Binder swaps against an actinomycete YCII-related domain

An arginine stood on a helix of the target, a YCII-related domain-containing protein from Actinomycetes, offering a positive charge beside a patch of phenylalanine and leucine side chains. The design set against it was a 79-residue minibinder. No measurements lie behind what follows: the structures and the binding outcomes were all predictions.

Target sequence: MDDGAAHEPEEWVVLLHTPGPGVDGPIFGDPRFAHHRAFLQSMAERGWLVAAGPFGDAGAEGMTVLRVRGPGAAAEAKRLAEADQSVTQGLLTVRVRPWRVVSQAEPATS

Starting binder: SGPGDRPLVVVRFRNEDGREWRLVVYLTPDGEYVVEAESVQVVVVESSDVREALLIAAAYAGIPEAVVERVLREVRRAR

Here is the predicted structure of the unmutated complex.
């Protein structure tokens, strides 16, 4: 697609989610989760979405990994993650963390 | 485990956002259910509890409740 990727470094951004304050029901059945799905879809359309899902050991907590490229892209990813309507409407929190990936293996094929 | 295992269920559906998806449920040799839903992206959930796997997959793939219940019935019949 973009053969210029080698001159713009990739930046990794991790989004950490917990249920919002006062959320006491299951988040996966909450109608507001559709906003989170829309956010993830928009990250995928930008080519930024690497992976997302709940932690296996932490109930309703979860993580999204983005890989972005270009000037200002990490700041824009942060802005969009904080503007996710599942966050602004209180279903989820988000903590946005830049992540320096220093060790990475080739993806396995299955 | 992988998509080469015999599927218990294969269905196509229109998700809650109007997109066409394909859903496969299979059982791994280790006894885990794998729910795989695919469109322009892939949602995969593995659990020993097929209901749990489907509910998480439904949140991420927008699987309508009626489709979830149909798939659960088909898993029970196929096993």
């Amino acid at each position: 697609m973009d053969d210029g990727a080698a001159h713009e470094p990739e930046e990794w951004v991790v989004l950490l989610h917990t249920p919002g304050p006062g959320v006491d029901g299951p988040i996966f059945g909450d109608p507001r989760f559709a906003h989170h799905r829309a956010f993830l879809q928009s990250m995928a359309e930008r080519g930024w979405l690497v992976a997302a899902g709940p932690f296996g050991d932490a109930g309703a907590e979860g993580m999204t990994v983005l890989r972005v490229r270009g000037p200002g892209a990490a700041a824009e990813a942060k802005r969009l993650a904080e503007a996710d309507q599942s966050v602004t409407q209180g279903l989820l929190t988000v903590r946005v963390r830049p992540w320096r990936v220093v060790s990475q293996a080739e993806p396995a094929t299955s | 485990s992988g998509p080469g295992d015999r599927p218990l269920v294969v269905v196509r559906f229109r998700n809650e956002d109007g997109r066409e998806w394909r859903l496969v449920v299979y059982l791994t040799p280790d006894g885990e259910y794998v729910v795989e839903a695919e469109s322009v992206q892939v949602v995969v959930v593995e659990s020993s509890d097929v209901r749990e796997a489907l509910l998480i997959a439904a949140a991420y793939a927008g699987i309508p409740e009626a489709v979830v219940e149909r798939v659960l019935r088909e898993v029970r019949r196929a096993r």

That arginine was target R37. It formed salt bridges with binder loop residues E16 and D17, and a hydrogen bond involving the backbone at binder A59. On the binder's first helix, I56 lay against target F28 and P54, A59 against F28 and F33, and Y60 among F28, F33, L40, G53 and P54. Binder R19 paired with target E45 and leaned on target Q41. Each trial altered the best design so far, which I call the working design.

Carrying V40L/Q41L, the binder was improved in predicted binding over the start. In this binder loop, V40 had only grazed target Q41, whereas the longer leucine reached target A44 and E45. Binder Q41 exchanged its hydrogen bond to target Q41 for leucine contacts with A44 and L49, while binder I56 lost P54. More nonpolar contact probably helped, though neither swap could be credited alone. Both entered the working design.

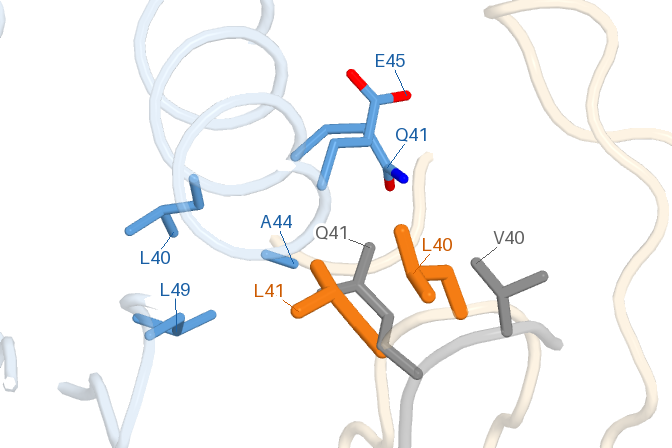
Binder V40L/Q41L near target Q41, A44, E45 and L49, with old side chains gray, new ones orange and target residues blue. Each close-up shows one of several predicted models, with close polar atoms joined by dashes; the text follows the consensus of the predictions, so the two can differ.

Modelled engagement of the target by the L40I/Y60K variant waned sharply. Binder L40 had rested on target A44 and E45, and Y60 in the patch around F28 and F33, but the variant could not be placed reliably. I suspected the charged lysine, a poor substitute for a ring in nonpolar surroundings. The pair was dropped.

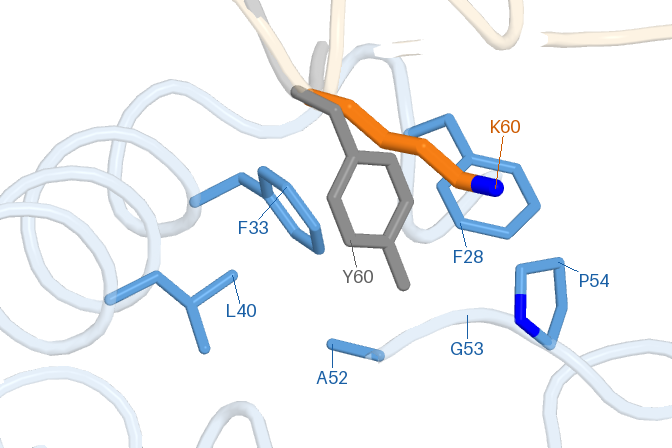
Binder Y60K, laid onto the earlier design's pose, with target F28, F33, L40, G53 and P54.

With V50I/A58S, predicted binding went up. Both positions lay on the binder's first helix. Neither valine nor isoleucine at 50 held a steady target contact, and serine at 58 only brushed target R37, as alanine had. The contacts did not explain the gain, but both swaps were carried forward.

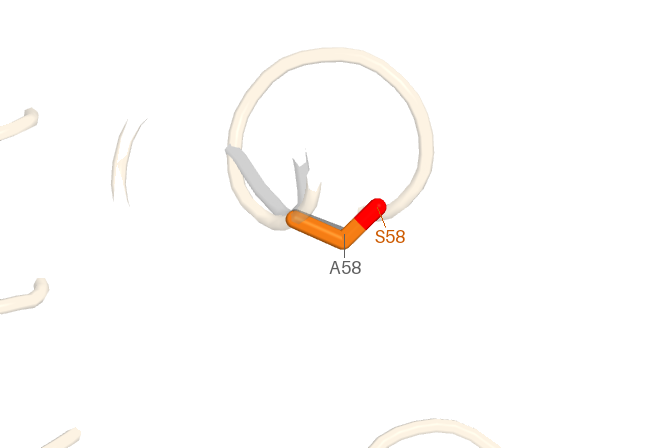
Binder A58S, with no target residue near enough to draw.

Introduced into the working design, L40I/A59G produced little net change in computed binding. Binder I40 settled on target Q41 in place of A44 and E45. Glycine at 59 gave up the packing against target F28 and F33 but kept the backbone hydrogen bond to R37, and binder L55 picked up target P26. Losses and gains may have balanced, and neither swap was kept.

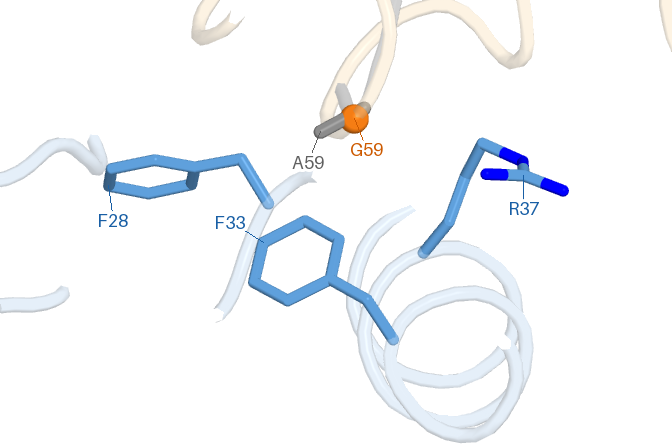
Binder A59G beside target F28, F33 and R37.

Carrying N15V/L41E, the binder was greatly impaired in predicted binding. Position 15, on its first strand, had no lasting target contact before or after. Glutamate at 41 only skimmed target Q41 and A44, where leucine had rested on A44 and L49, and binder E16 and D17 both lost their salt bridges to R37. A charge facing nonpolar residues or a disturbed acidic loop could have been responsible. The working design stood.

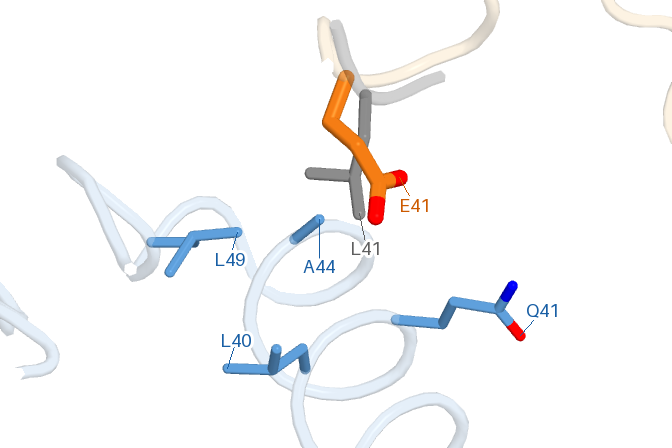
Binder L41E with target L40, Q41, A44 and L49.

Predicted engagement by the variant with only A59G persisted about unchanged. The binder again lost the methyl group's contacts with target F28 and F33 and held its backbone hydrogen bond to R37. The methyl thus seemed dispensable, as did the exact shape of binder L40, since the result had been similar with L40I added. Alanine stayed.

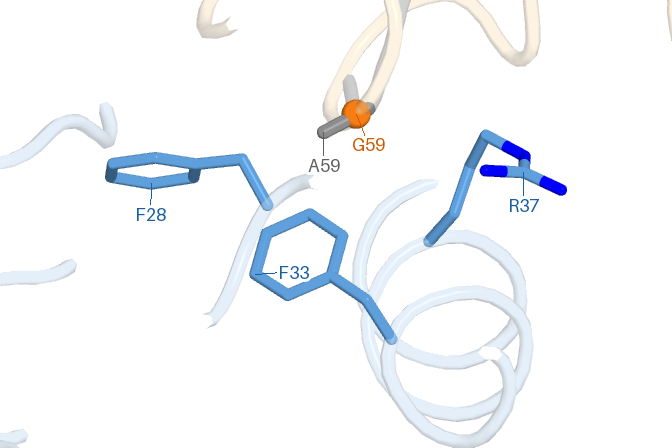
Binder A59G against target F28, F33 and R37.

With A59G/Y60E, computed binding went far down. No trustworthy pose emerged to compare with the original contacts around target F28, F33 and R37. Since A59G alone had been tolerated, the likely cause was the glutamate, which replaced a broad ring with a charge that is costly to bury. Neither swap was retained.

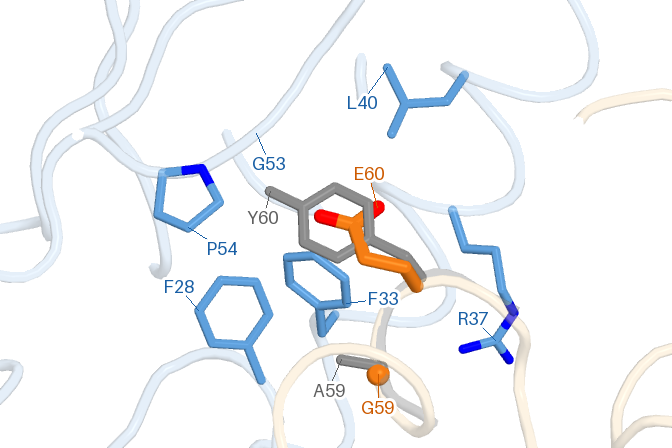
Binder A59G/Y60E with target F28, F33, R37, L40, G53 and P54.

Introduced into the working design, L41N/A59R produced a large loss in predicted binding. The polar asparagine hardly met target A44 and L49, which leucine had packed against. Arginine at 59 kept alanine's contacts and added hydrogen bonds to the target backbone at F28 and D30, but it also brought bulk and positive charge near R37. Either swap might have done the damage, and both were discarded.

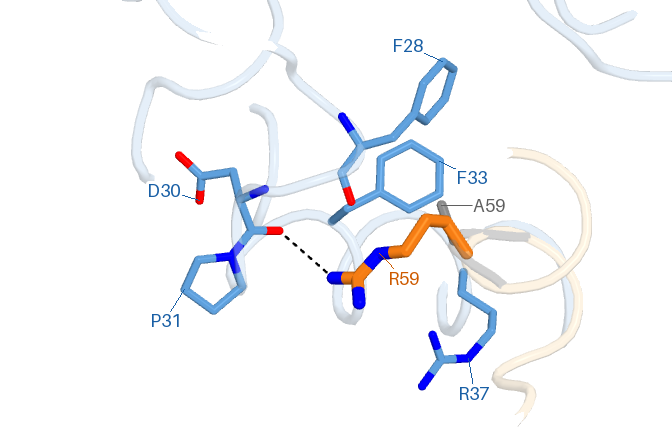
Binder A59R with target F28, D30, P31, F33 and R37.

Carrying A59M, the binder was severely impaired in modelled binding. Methionine retained target F28, F33 and the backbone bond to R37, and reached G29 too, while binder L41 came off target L49. I inferred that a long side chain here, even an uncharged one, shifted the way the binder sat. A59 remained.

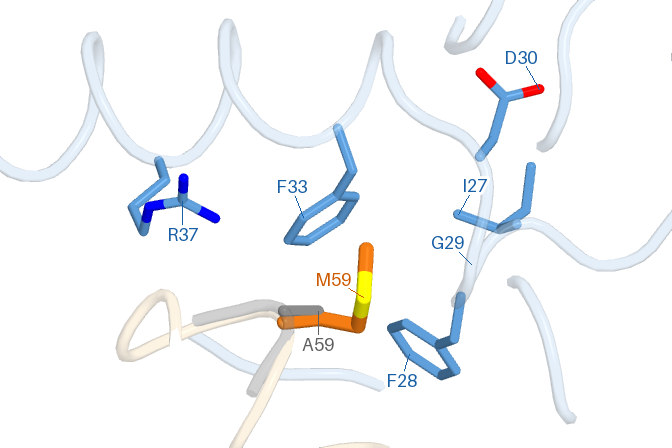
Binder A59M with target I27, F28, G29, D30, F33 and R37.

Computed engagement by the Y60I variant fell steeply. Where the binder's tyrosine had spanned target F28, F33, L40, G53 and P54, isoleucine touched only F33. Being nonpolar was apparently not enough, as a short, branched side chain could not cover the same surface as the ring. Tyrosine was kept.

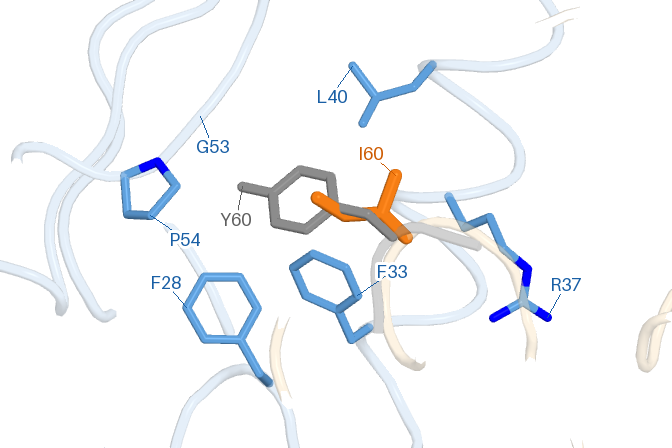
Binder Y60I with target F28, F33, R37, L40, G53 and P54.

With E16K, predicted binding stayed roughly put. The binder's glutamate had formed a salt bridge with target R37, and lysine made only glancing contact. That a charge reversal cost so little suggested this bridge was expendable, perhaps because binder D17 still served the arginine. The swap was not adopted.

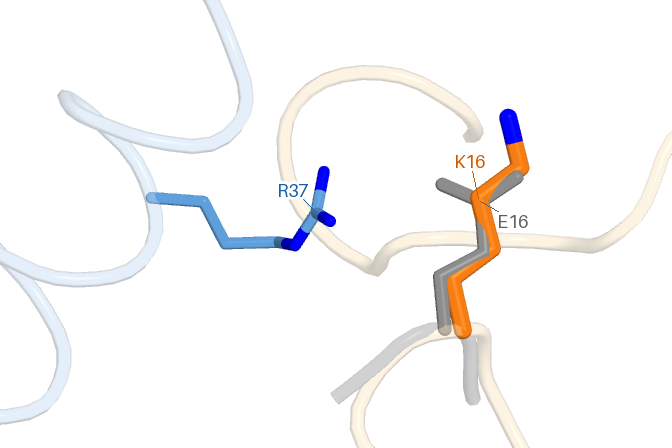
Binder E16K beside target R37.

Introduced into the working design, S48A produced no appreciable change in computed binding. This binder loop position did not steadily meet the target as either serine or alanine, so the hydroxyl presumably had no part in the interface. Serine stayed.

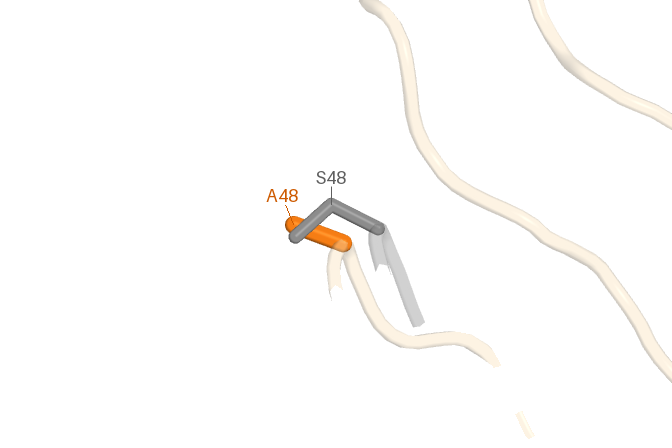
Binder S48A, with no target residue within drawing distance.

Carrying I56Y/Y60M, the binder was much weaker in predicted binding. Tyrosine at 56 lay on target F28 just as isoleucine had. Methionine at 60 held target F33 and L40 but let go of F28, G53 and P54, and binder L55 lost a contact with F28. The thinner coverage at 60 echoed Y60I, although I56Y might have contributed. The pair was set aside.

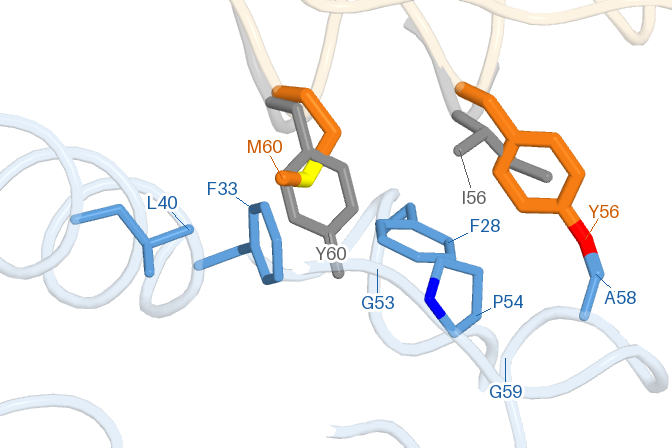
Binder I56Y/Y60M with target F28, F33, L40, G53, P54, A58 and G59.

Modelled engagement by the E16F variant waned. Phenylalanine scarcely reached target R37, so the salt bridge went, and binder R19 slipped off target Q41. Lysine had lost the same bridge without clear penalty, so the trouble more likely lay in putting a bulky nonpolar ring into this polar loop. E16 remained.

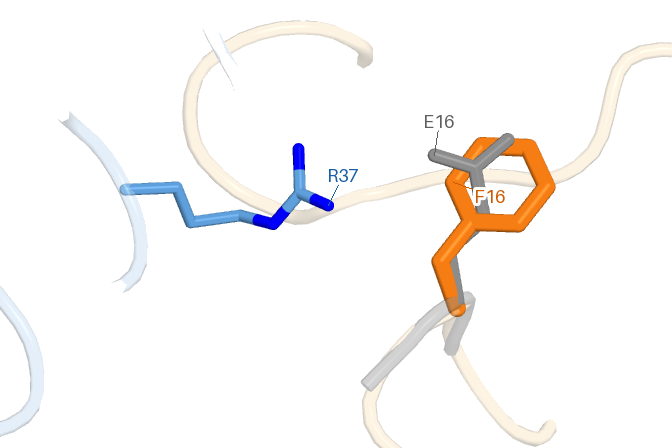
Binder E16F beside target R37.

With N15Q/A59Q, predicted binding dropped a long way. Binder Q15 gained a hydrogen bond to target Q41, which asparagine had lacked, and Q59 added one to the backbone of target F28 while keeping alanine's contacts. However, binder E16 and D17 lost their bridges to R37, and R19 left target Q41. The result fitted crowding at 59, but those bridges had also vanished in the variant containing N15V, so the blame could not be assigned. Both swaps were dropped.

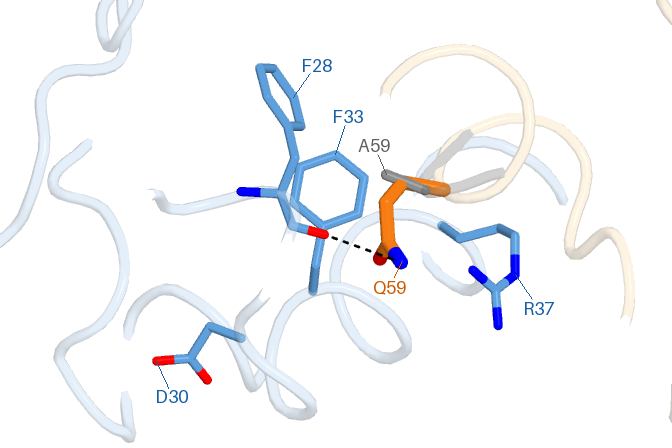
Binder A59Q with target F28, D30, F33 and R37.

Introduced into the working design, W21V produced a gain in predicted binding. Neither residue at this position on the binder's second strand had steady contact with the target, but the interface rearranged around target Q41. Binder D17 gained a hydrogen bond to it and binder L40 and L41 packed against it, while R19 left it and L41 left target A44 and L49. Removing the large ring may have let the nearby loops settle differently. The swap was kept.

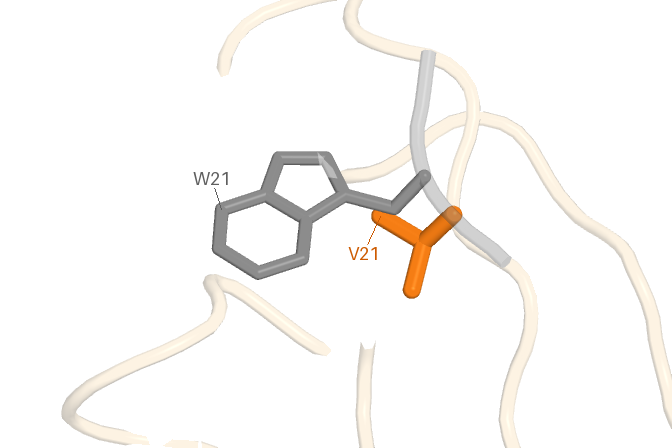
Binder W21V, with no target residue close enough to show.

Carrying I56W/Y60V, the binder was heavily impaired in computed binding. I56 had lain on target F28 and Y60 across the nonpolar patch, but the variant found no dependable pose. Valine probably left that patch uncovered, as isoleucine had, and the tryptophan's own effect could not be separated. The working design stood.

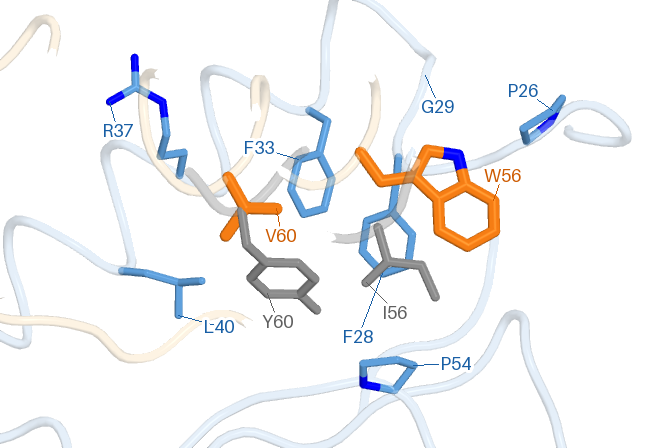
Binder I56W/Y60V with target P26, F28, G29, F33, R37, L40 and P54.

The best design overall combined W21V/V40L/Q41L/V50I/A58S. Its predicted binding was far better than the start's, and its interface was modelled with confidence.

Final binder: SGPGDRPLVVVRFRNEDGREVRLVVYLTPDGEYVVEAESLLVVVVESSDIREALLIASAYAGIPEAVVERVLREVRRAR

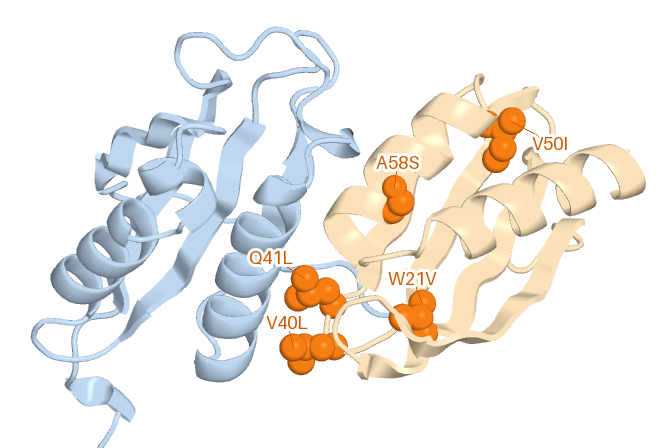
The whole final complex, with the target pale blue, the binder pale orange and side chains that differ from the start as orange spheres.

Above all, the predictions favored tyrosine at binder 60, spread over target F28, F33, L40, G53 and P54, with nonpolar L55 and I56 alongside on F28. Every variant replacing it fared far worse, although no other aromatic residue was tried. Binder 59 was best kept small, alanine or glycine, with its backbone bonded to target R37. Longer side chains there accompanied large predicted losses even when they added contacts.

Around target R37, Q41 and E45, the predictions favored a polar binder loop, with D17 meeting R37 and Q41, and R19 nearby pairing with E45. Position 16 accepted either charge but suffered with phenylalanine. Binder 40 and 41 did well as leucines against the target helix bearing Q41, and valine was preferred to tryptophan at 21, off the interface. The things to avoid were losing the ring at 60, bulk at 59, a ring at 16 and, less certainly, polar residues at binder 41 or changes to N15.